Researcher: How does an antibody grip a patch crowded with lysine and arginine, yet interrupted by a glutamate, two prolines and a tyrosine? This one lies on the THUMP domain of a probable tRNA sulfurtransferase from Halothermothrix orenii.

The target sequence is: NQFIEKLKMVPGIVSLSPTAVCPLDFDSLKETSVKVLKDAINDYPATFKVETRRANKQFPYKSPEVSREIGAHLLRSINTPDHNILTVDVHNPRYTLKIEIRKKNIYVFTRS

The starting antibody Fv is: VH: EVTLKESGPALVKPTQTLTLTCTFSGFSLTTPKDIIGWIRQPPGKALEWLANIAGDDRKHYNPSLKNRLTISKDTSKNQVVLTMTNMDPVDTATYYCAREETDAFDVWGQGTMVTVSS VL: DIQMTQSPSSLSASVGDRVTITCLASEDKDITAAWYQQKPGKAPKLLIYATDTLQSGVPSRFSGSGSGTDYTLTISSLQPEDFATYYCQQSDYYPFTFGGGTKVEIK

Structure prediction before any mutation:
């Protein structure tokens, strides 16, 4: 994945997951985000945040909206009422789920 | 042809609630891409964004005015309604509704001047 | 919030002049800029969206450019009908914000 290899050459990046690709819709993004974050986390409890870059301005949701909705979905999908193993930390997250919305596809990956 | 037109009172007393209606034609406000916003401009001053509403009923408000603004739509009437509580003379401005397309307001109403005074 | 700082606040120019108006975003968040023209007593008119895309029906003497924090509107050869106030705007991040305006006057 050439996109991931270019990011690994940037100072300050410790590790990246393989990049997942999904269609331009929220349901696909939700499903893909859960899979990507679950695959990346190796120890619980864990903290995360979601960062979204909207390169495709035709996509009807702005970056902060996407980040908020996907963050909430991840919390609901990974936690249970009795077992709160994932929490949001916008300042010092252990994992950052990165979302890049492009013209044809959405790319999803993590940084830790 | 896409058009929007603002309607509402020209004069409002301090503390009253302003209700403005945007009547539009030539497009539908039914999908997440369909967005109408409200912008105001005090006399001789810059533009200030107030709120928007999308066809899927997503709503956003300028946080500096958040507790004072309510936006709603009636798609059967092709109308968007903005209410603003506790009006003050500093709220005197021309109020516009406009369609948002590709992160820009591509079609604007003519505007309606609202004066707030005793 | 992303503030858009526009300069100059006013300028005087002659017909035929090349005019450049600058807008600075307070944060580098990969925004795009829109540019509007407003004449007295009229609603704003969209000129440029997505930083460099000319709105349909707008003369080709208008152009936009920029990235990061720096965005510009250029009028390559000013015409009599171009004397107006110009505003930049970002609508990538809430709240949407406009620049303070640049009044272009006849010299």

Modeller: The starting design sets carboxylates against the target's Arg53, Arg54, Lys57 and Lys62, and also contacts its Pro60, Tyr61, Pro64 and Glu65. All structures and binding effects here are computed predictions, not measurements. Numbering is sequential along each chain. Binder residues are marked heavy or light, and unmarked ones are the target's. Each variant is compared with the template, the best design so far.

Researcher: Heavy Pro32 rests against Pro60 and Tyr61. Would you expect heavy P32W to destabilise the complex?

Modeller: Yes, it is likely destabilised, and no reliable pose emerges. Tryptophan may be too bulky for this spot.

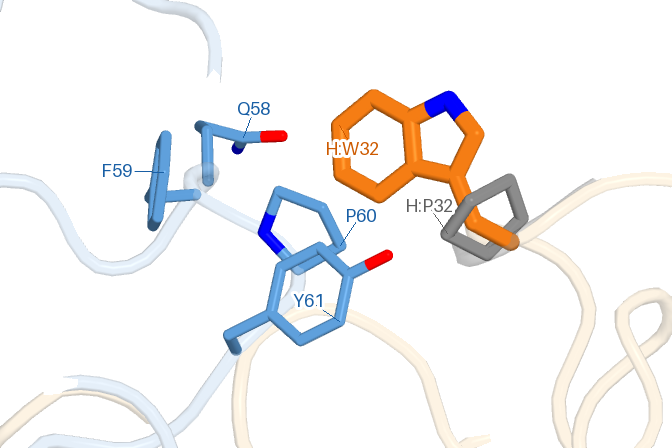
Heavy P32W is shown near Pro60 and Tyr61, with the old side chain gray, the new one orange and target residues blue. These views use one predicted model apiece and draw its polar contacts as dashes; the text follows the consensus of the predictions, so the two can differ.

Researcher: Heavy Lys33 also touches Pro60. Is heavy K33L favourable or unfavourable for binding?

Modeller: Unfavourable, by prediction, with the binder's placement uncertain. A branched hydrocarbon may be a poor substitute for a flexible chain with a polar tip.

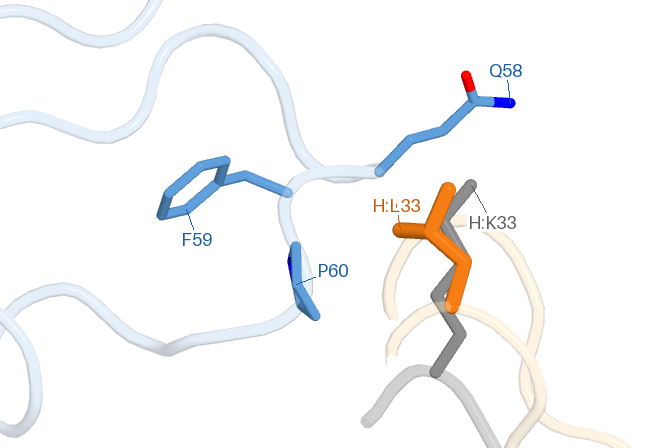
Heavy K33L is shown near Gln58, Phe59 and Pro60.

Researcher: Heavy Arg58 bonds to Pro60's backbone, touches Tyr61 and pairs with Glu65. Light Ser91's backbone bonds to Lys62, and light Asp92 pairs with Arg54 and Lys57. How does heavy R58H with light S91R and D92E affect recognition?

Modeller: Predicted recognition suffers, and the new contacts are unclear. Histidine may fall short of Glu65, or the added arginine may repel this basic patch.

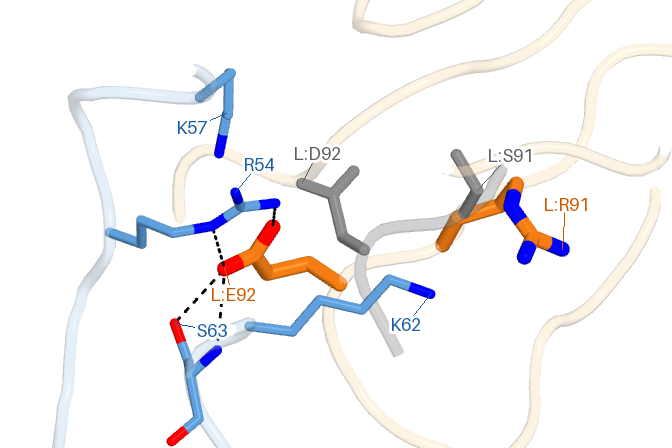
Light D92E and S91R are shown near Arg54, Lys57 and Lys62.

Researcher: Heavy Asp56 hydrogen-bonds to Tyr61. Rate heavy D56F and R58M with light D92Q, which also replace those two salt-bridging residues: helps, hurts, or neutral?

Modeller: Hurts, in the model, leaving no dependable pose. Neutral side chains cannot keep the salt bridges, though no single change can be blamed.

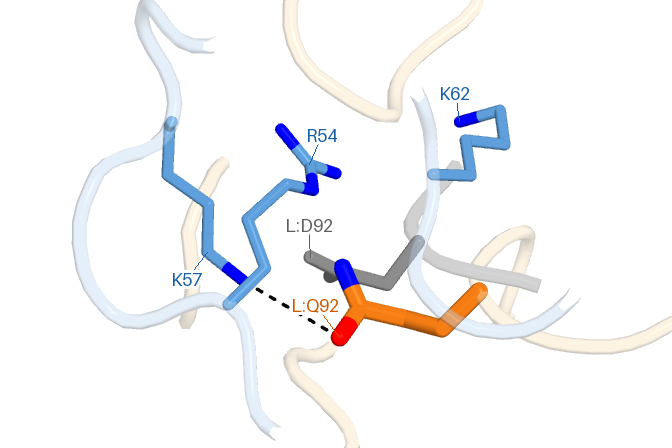
Light D92Q is shown near Arg54, Lys57 and Lys62.

Researcher: At those same contacts, would heavy D56K and R58K with light D92F destabilise the complex?

Modeller: Yes, it is likely destabilised, with its geometry unresolved. One possible cost is that phenylalanine offers Arg54 and Lys57 no countercharge.

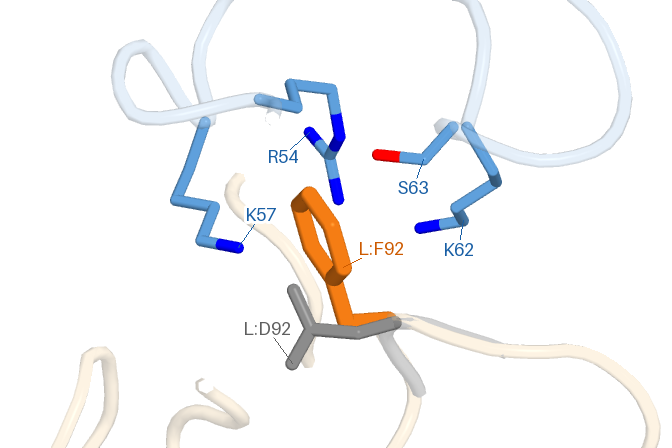
Light D92F is overlaid on the template's pose near Arg54 and Lys57.

Researcher: Light Tyr94 lies against Lys62 and Glu65. State whether light Y94F is favourable or unfavourable.

Modeller: Strongly favourable in the prediction, so this becomes the template. Phenylalanine keeps both contacts, and heavy Thr102 gains a hydrogen bond to Gln58. Only a hydroxyl is removed, which suggests that the ring does the useful packing while the hydroxyl is costly to accommodate.

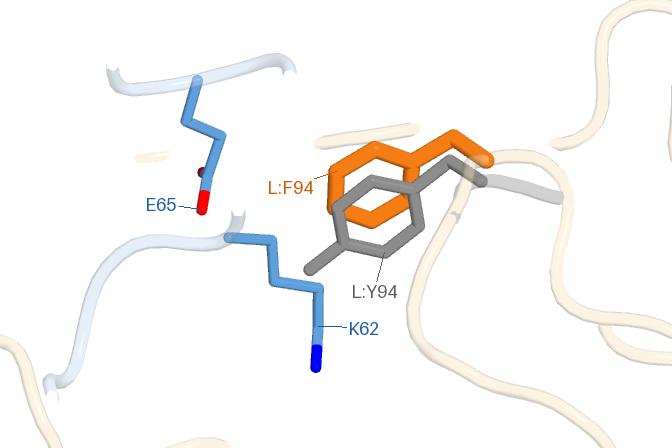
Light Y94F is shown near Lys62 and Glu65.

Researcher: Heavy Asp103 forms salt bridges with Arg54 and Lys62. Could you help me understand what heavy D103S does to recognition?

Modeller: Modelled recognition suffers greatly, with no trustworthy pose. Serine cannot balance two positive neighbours, so the carboxylate is probably an anchor.

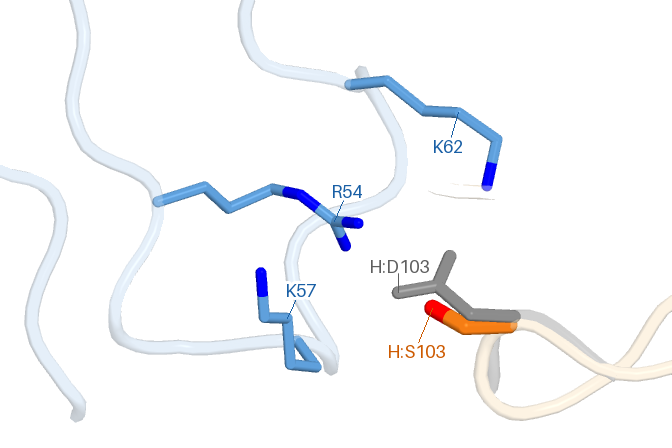
Heavy D103S is overlaid on the template's pose near Arg54, Lys57 and Lys62.

Researcher: Heavy Arg58 meets Tyr61 and Glu65, heavy Thr102 bonds to Gln58, and light Asp30 pairs with Arg53. How do you rate heavy R58K and T102V with light D30S?

Modeller: The combination hurts predicted binding badly, and the pose is uncertain. Valine loses a hydroxyl, serine a charge, and lysine the broad bonding group of arginine. Any of these could matter.

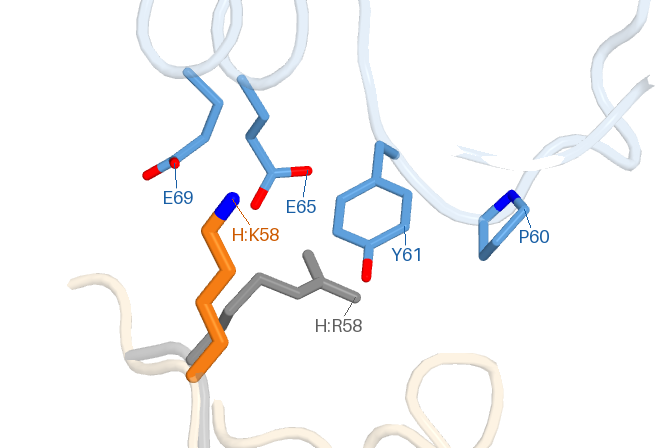
Heavy R58K is overlaid on the template's pose near Pro60, Tyr61 and Glu65.

Researcher: Light Phe94 touches Lys62 and Glu65, and light Phe96 touches Lys62. Would light F94Y and F96W, with heavy T102S at the Gln58 contact, destabilise the complex?

Modeller: Yes, probably severely, and no clear arrangement emerges. Restoring tyrosine undoes the earlier gain, so the effects of tryptophan and serine remain unknown.

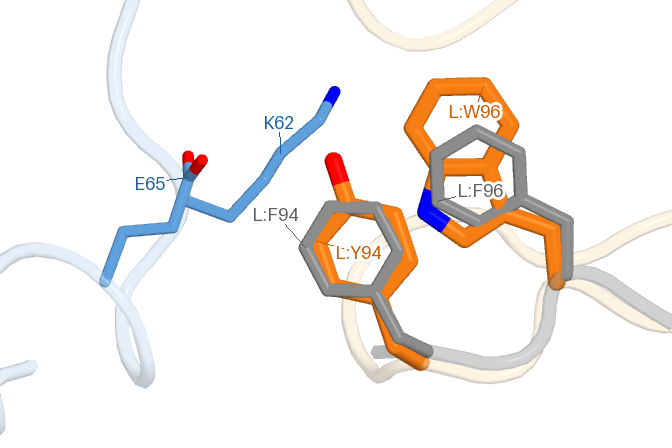
Light F94Y and F96W are shown near Lys62 and Glu65.

Researcher: Heavy His60 touches and hydrogen-bonds to Glu65. Is heavy H60N favourable or unfavourable?

Modeller: Favourable, as computed, and it joins light Y94F in the template. Asparagine keeps the Glu65 contacts and adds a hydrogen bond to Arg68. Its amide can both donate and accept, which plausibly suits these oppositely charged neighbours. Light Phe94 now also reaches Pro64, while heavy Thr102 loses its bond to Gln58.

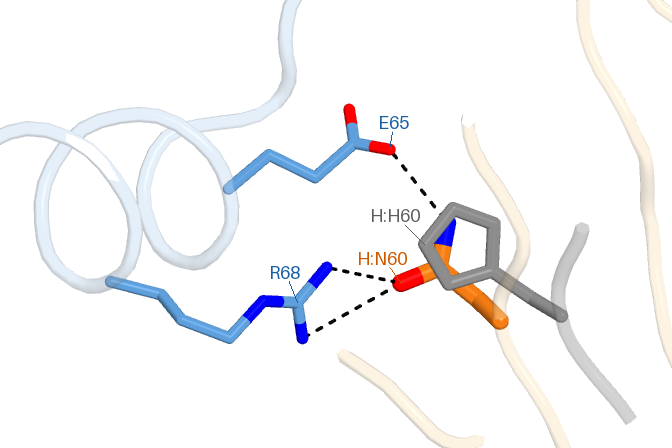
Heavy H60N is shown near Glu65 and Arg68.

Researcher: What happens to recognition if heavy N60H and light F94Y alter those contacts, while light F96L replaces the other ring against Lys62?

Modeller: It is expected to suffer greatly. Histidine loses Arg68, tyrosine loses Pro64, and leucine only grazes Lys62, although light Ser91 gains a hydrogen bond to that lysine. The two reversions may account for much of the decline.

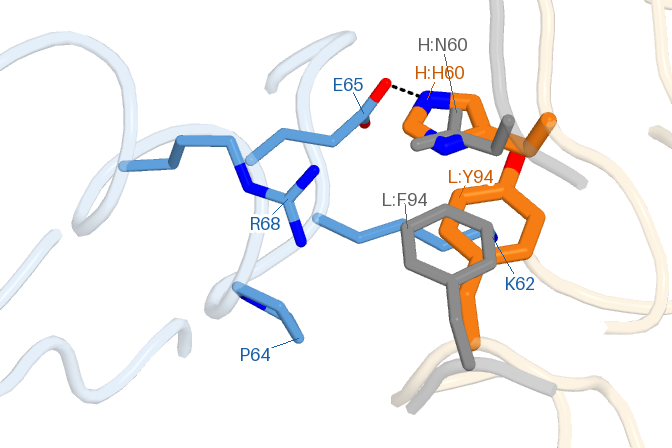
Light F94Y and heavy N60H are shown near Lys62, Pro64, Glu65 and Arg68.

Researcher: Rate heavy P32W and D56Y with light F94H. The first two replace partners of Tyr61, and the third replaces the ring against Lys62, Pro64 and Glu65.

Modeller: They hurt considerably in the prediction, giving no credible pose. The tryptophan is already unfavourable alone, and the more polar histidine ring may add to the cost.

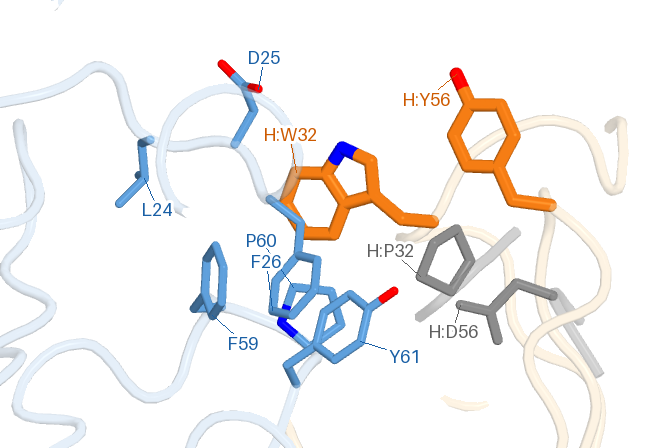
Heavy P32W and D56Y are shown near Phe59, Pro60 and Tyr61.

Researcher: Heavy Asn60 bonds to Glu65 and Arg68, while light Ser91 and light Phe94 both meet Lys62. Would heavy N60D with light S91N and F94T destabilise the complex?

Modeller: Yes, a large loss is likely, and the contacts cannot be assigned. Aspartate may repel Glu65, and threonine offers less packing surface than a ring.

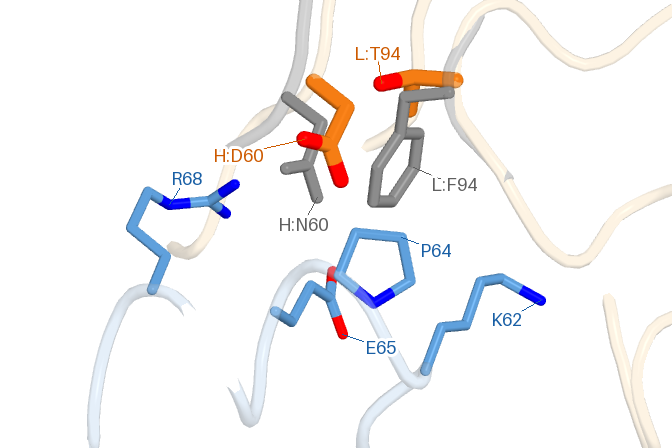
Heavy N60D and light F94T are shown near Lys62, Pro64, Glu65 and Arg68.

Researcher: Returning to the proline against Pro60 and Tyr61, is heavy P32F favourable or unfavourable?

Modeller: Strongly unfavourable, by prediction. Phenylalanine touches the same two residues, so the contacts don't explain it. Proline's rigid backbone may help shape the loop, which would fit the tryptophan result too.

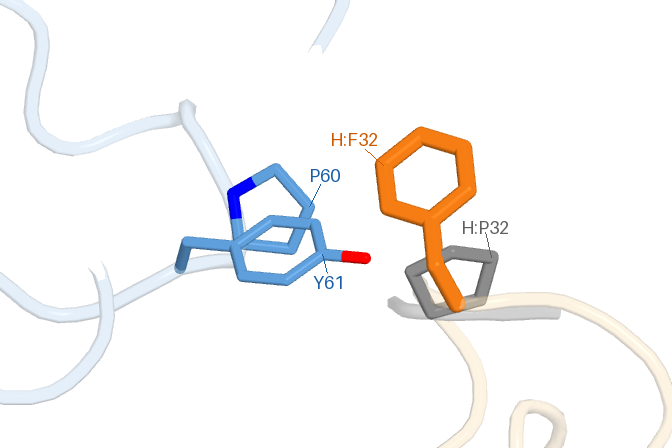
Heavy P32F is shown near Pro60 and Tyr61.

Researcher: How does heavy N60F, replacing the amide bonded to Glu65 and Arg68, affect recognition?

Modeller: Computed recognition falls sharply, with no settled pose. A bulky nonpolar ring cannot supply either hydrogen bond, which is the likely cost.

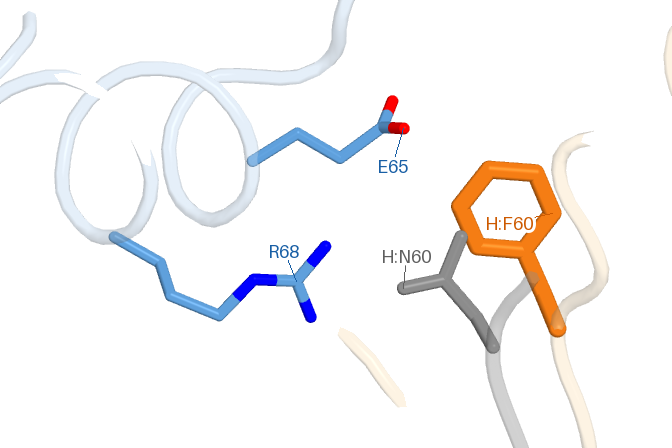
Heavy N60F is shown near Glu65 and Arg68.

Researcher: Rate heavy N60H with light F94Y and F96Y, replacing that amide and both rings against Lys62.

Modeller: The set hurts modelled binding greatly. Histidine keeps only its Glu65 hydrogen bond, and both tyrosines touch only Lys62. Heavy Thr102 gains contact with Gln58, but heavy Arg58 loses its packing against Glu65, and light Tyr93 against Ser63. Again the reversions are plausible causes.

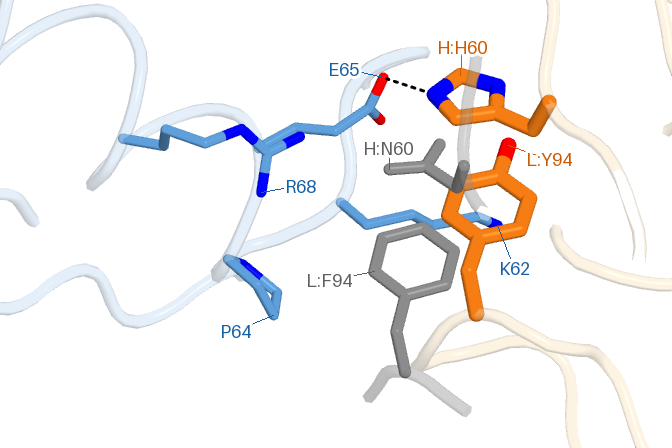
Light F94Y and heavy N60H are shown near Lys62, Pro64, Glu65 and Arg68.

Researcher: Heavy Glu101 has no lasting target contact, light Ser91 bonds to Lys62 through its backbone, and light Phe96 leans on that lysine. Would heavy E101D with light S91A and F96E destabilise the complex?

Modeller: No, it is likely stabilised, and all three are kept. Heavy Asp101 still has no steady partner, alanine preserves the backbone bond, and light Glu96 scarcely reaches Lys62. These contacts don't explain the gain. Extra negative charge near a basic patch might help, but no change is isolated.

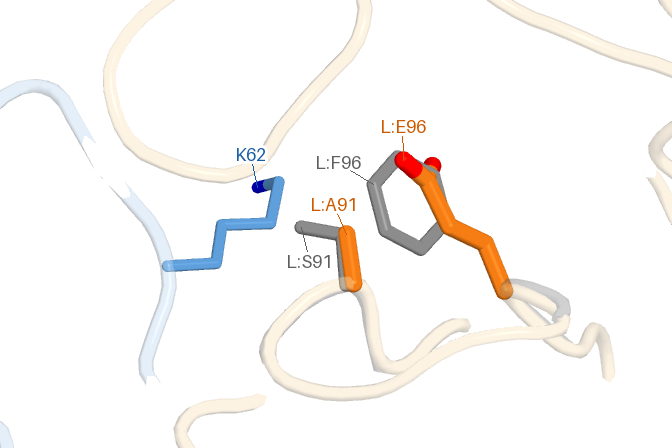
Light S91A and F96E are shown near Lys62.

Researcher: Which design is best overall?

Modeller: The one carrying heavy H60N and E101D with light S91A, Y94F and F96E. It is predicted to be far better than the start, with a confidently modelled interface.

Its sequence is: VH: EVTLKESGPALVKPTQTLTLTCTFSGFSLTTPKDIIGWIRQPPGKALEWLANIAGDDRKNYNPSLKNRLTISKDTSKNQVVLTMTNMDPVDTATYYCAREDTDAFDVWGQGTMVTVSS VL: DIQMTQSPSSLSASVGDRVTITCLASEDKDITAAWYQQKPGKAPKLLIYATDTLQSGVPSRFSGSGSGTDYTLTISSLQPEDFATYYCQQADYFPETFGGGTKVEIK

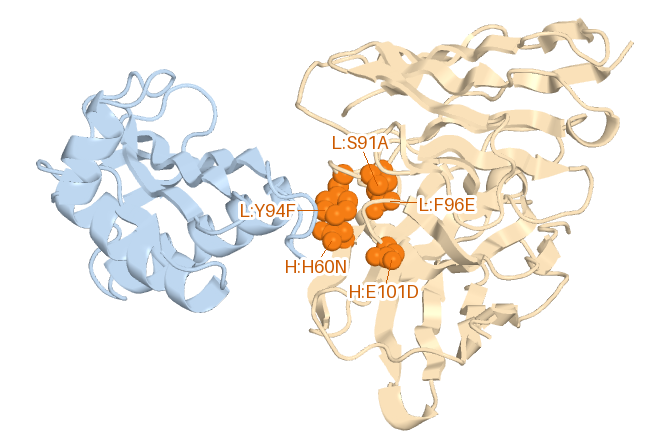
The whole final complex is shown with the target pale blue, the binder pale orange and side chains that differ from the start as orange spheres.

Researcher: What does this target want from a binder?

Modeller: The predictions favour carboxylates facing its basic residues: light Asp30 at Arg53, light Asp92 at Arg54 and Lys57, heavy Glu100 at Lys62, and heavy Asp103 at Arg54 and Lys62. Only the last is probed alone. Around Glu65 they favour the positive charge of heavy Arg58, the compact amide of heavy Asn60, which also reaches Arg68, and the plain ring of light Phe94. Heavy Pro32, heavy Lys33 and heavy Asp56 hold the loop from Gln58 to Tyr61, while light position 91 bonds through its backbone and can stay small.

They disfavour removing those salt bridges, placing large aromatics at heavy position 32 or 60, putting leucine at heavy position 33, and restoring the hydroxyl at light position 94.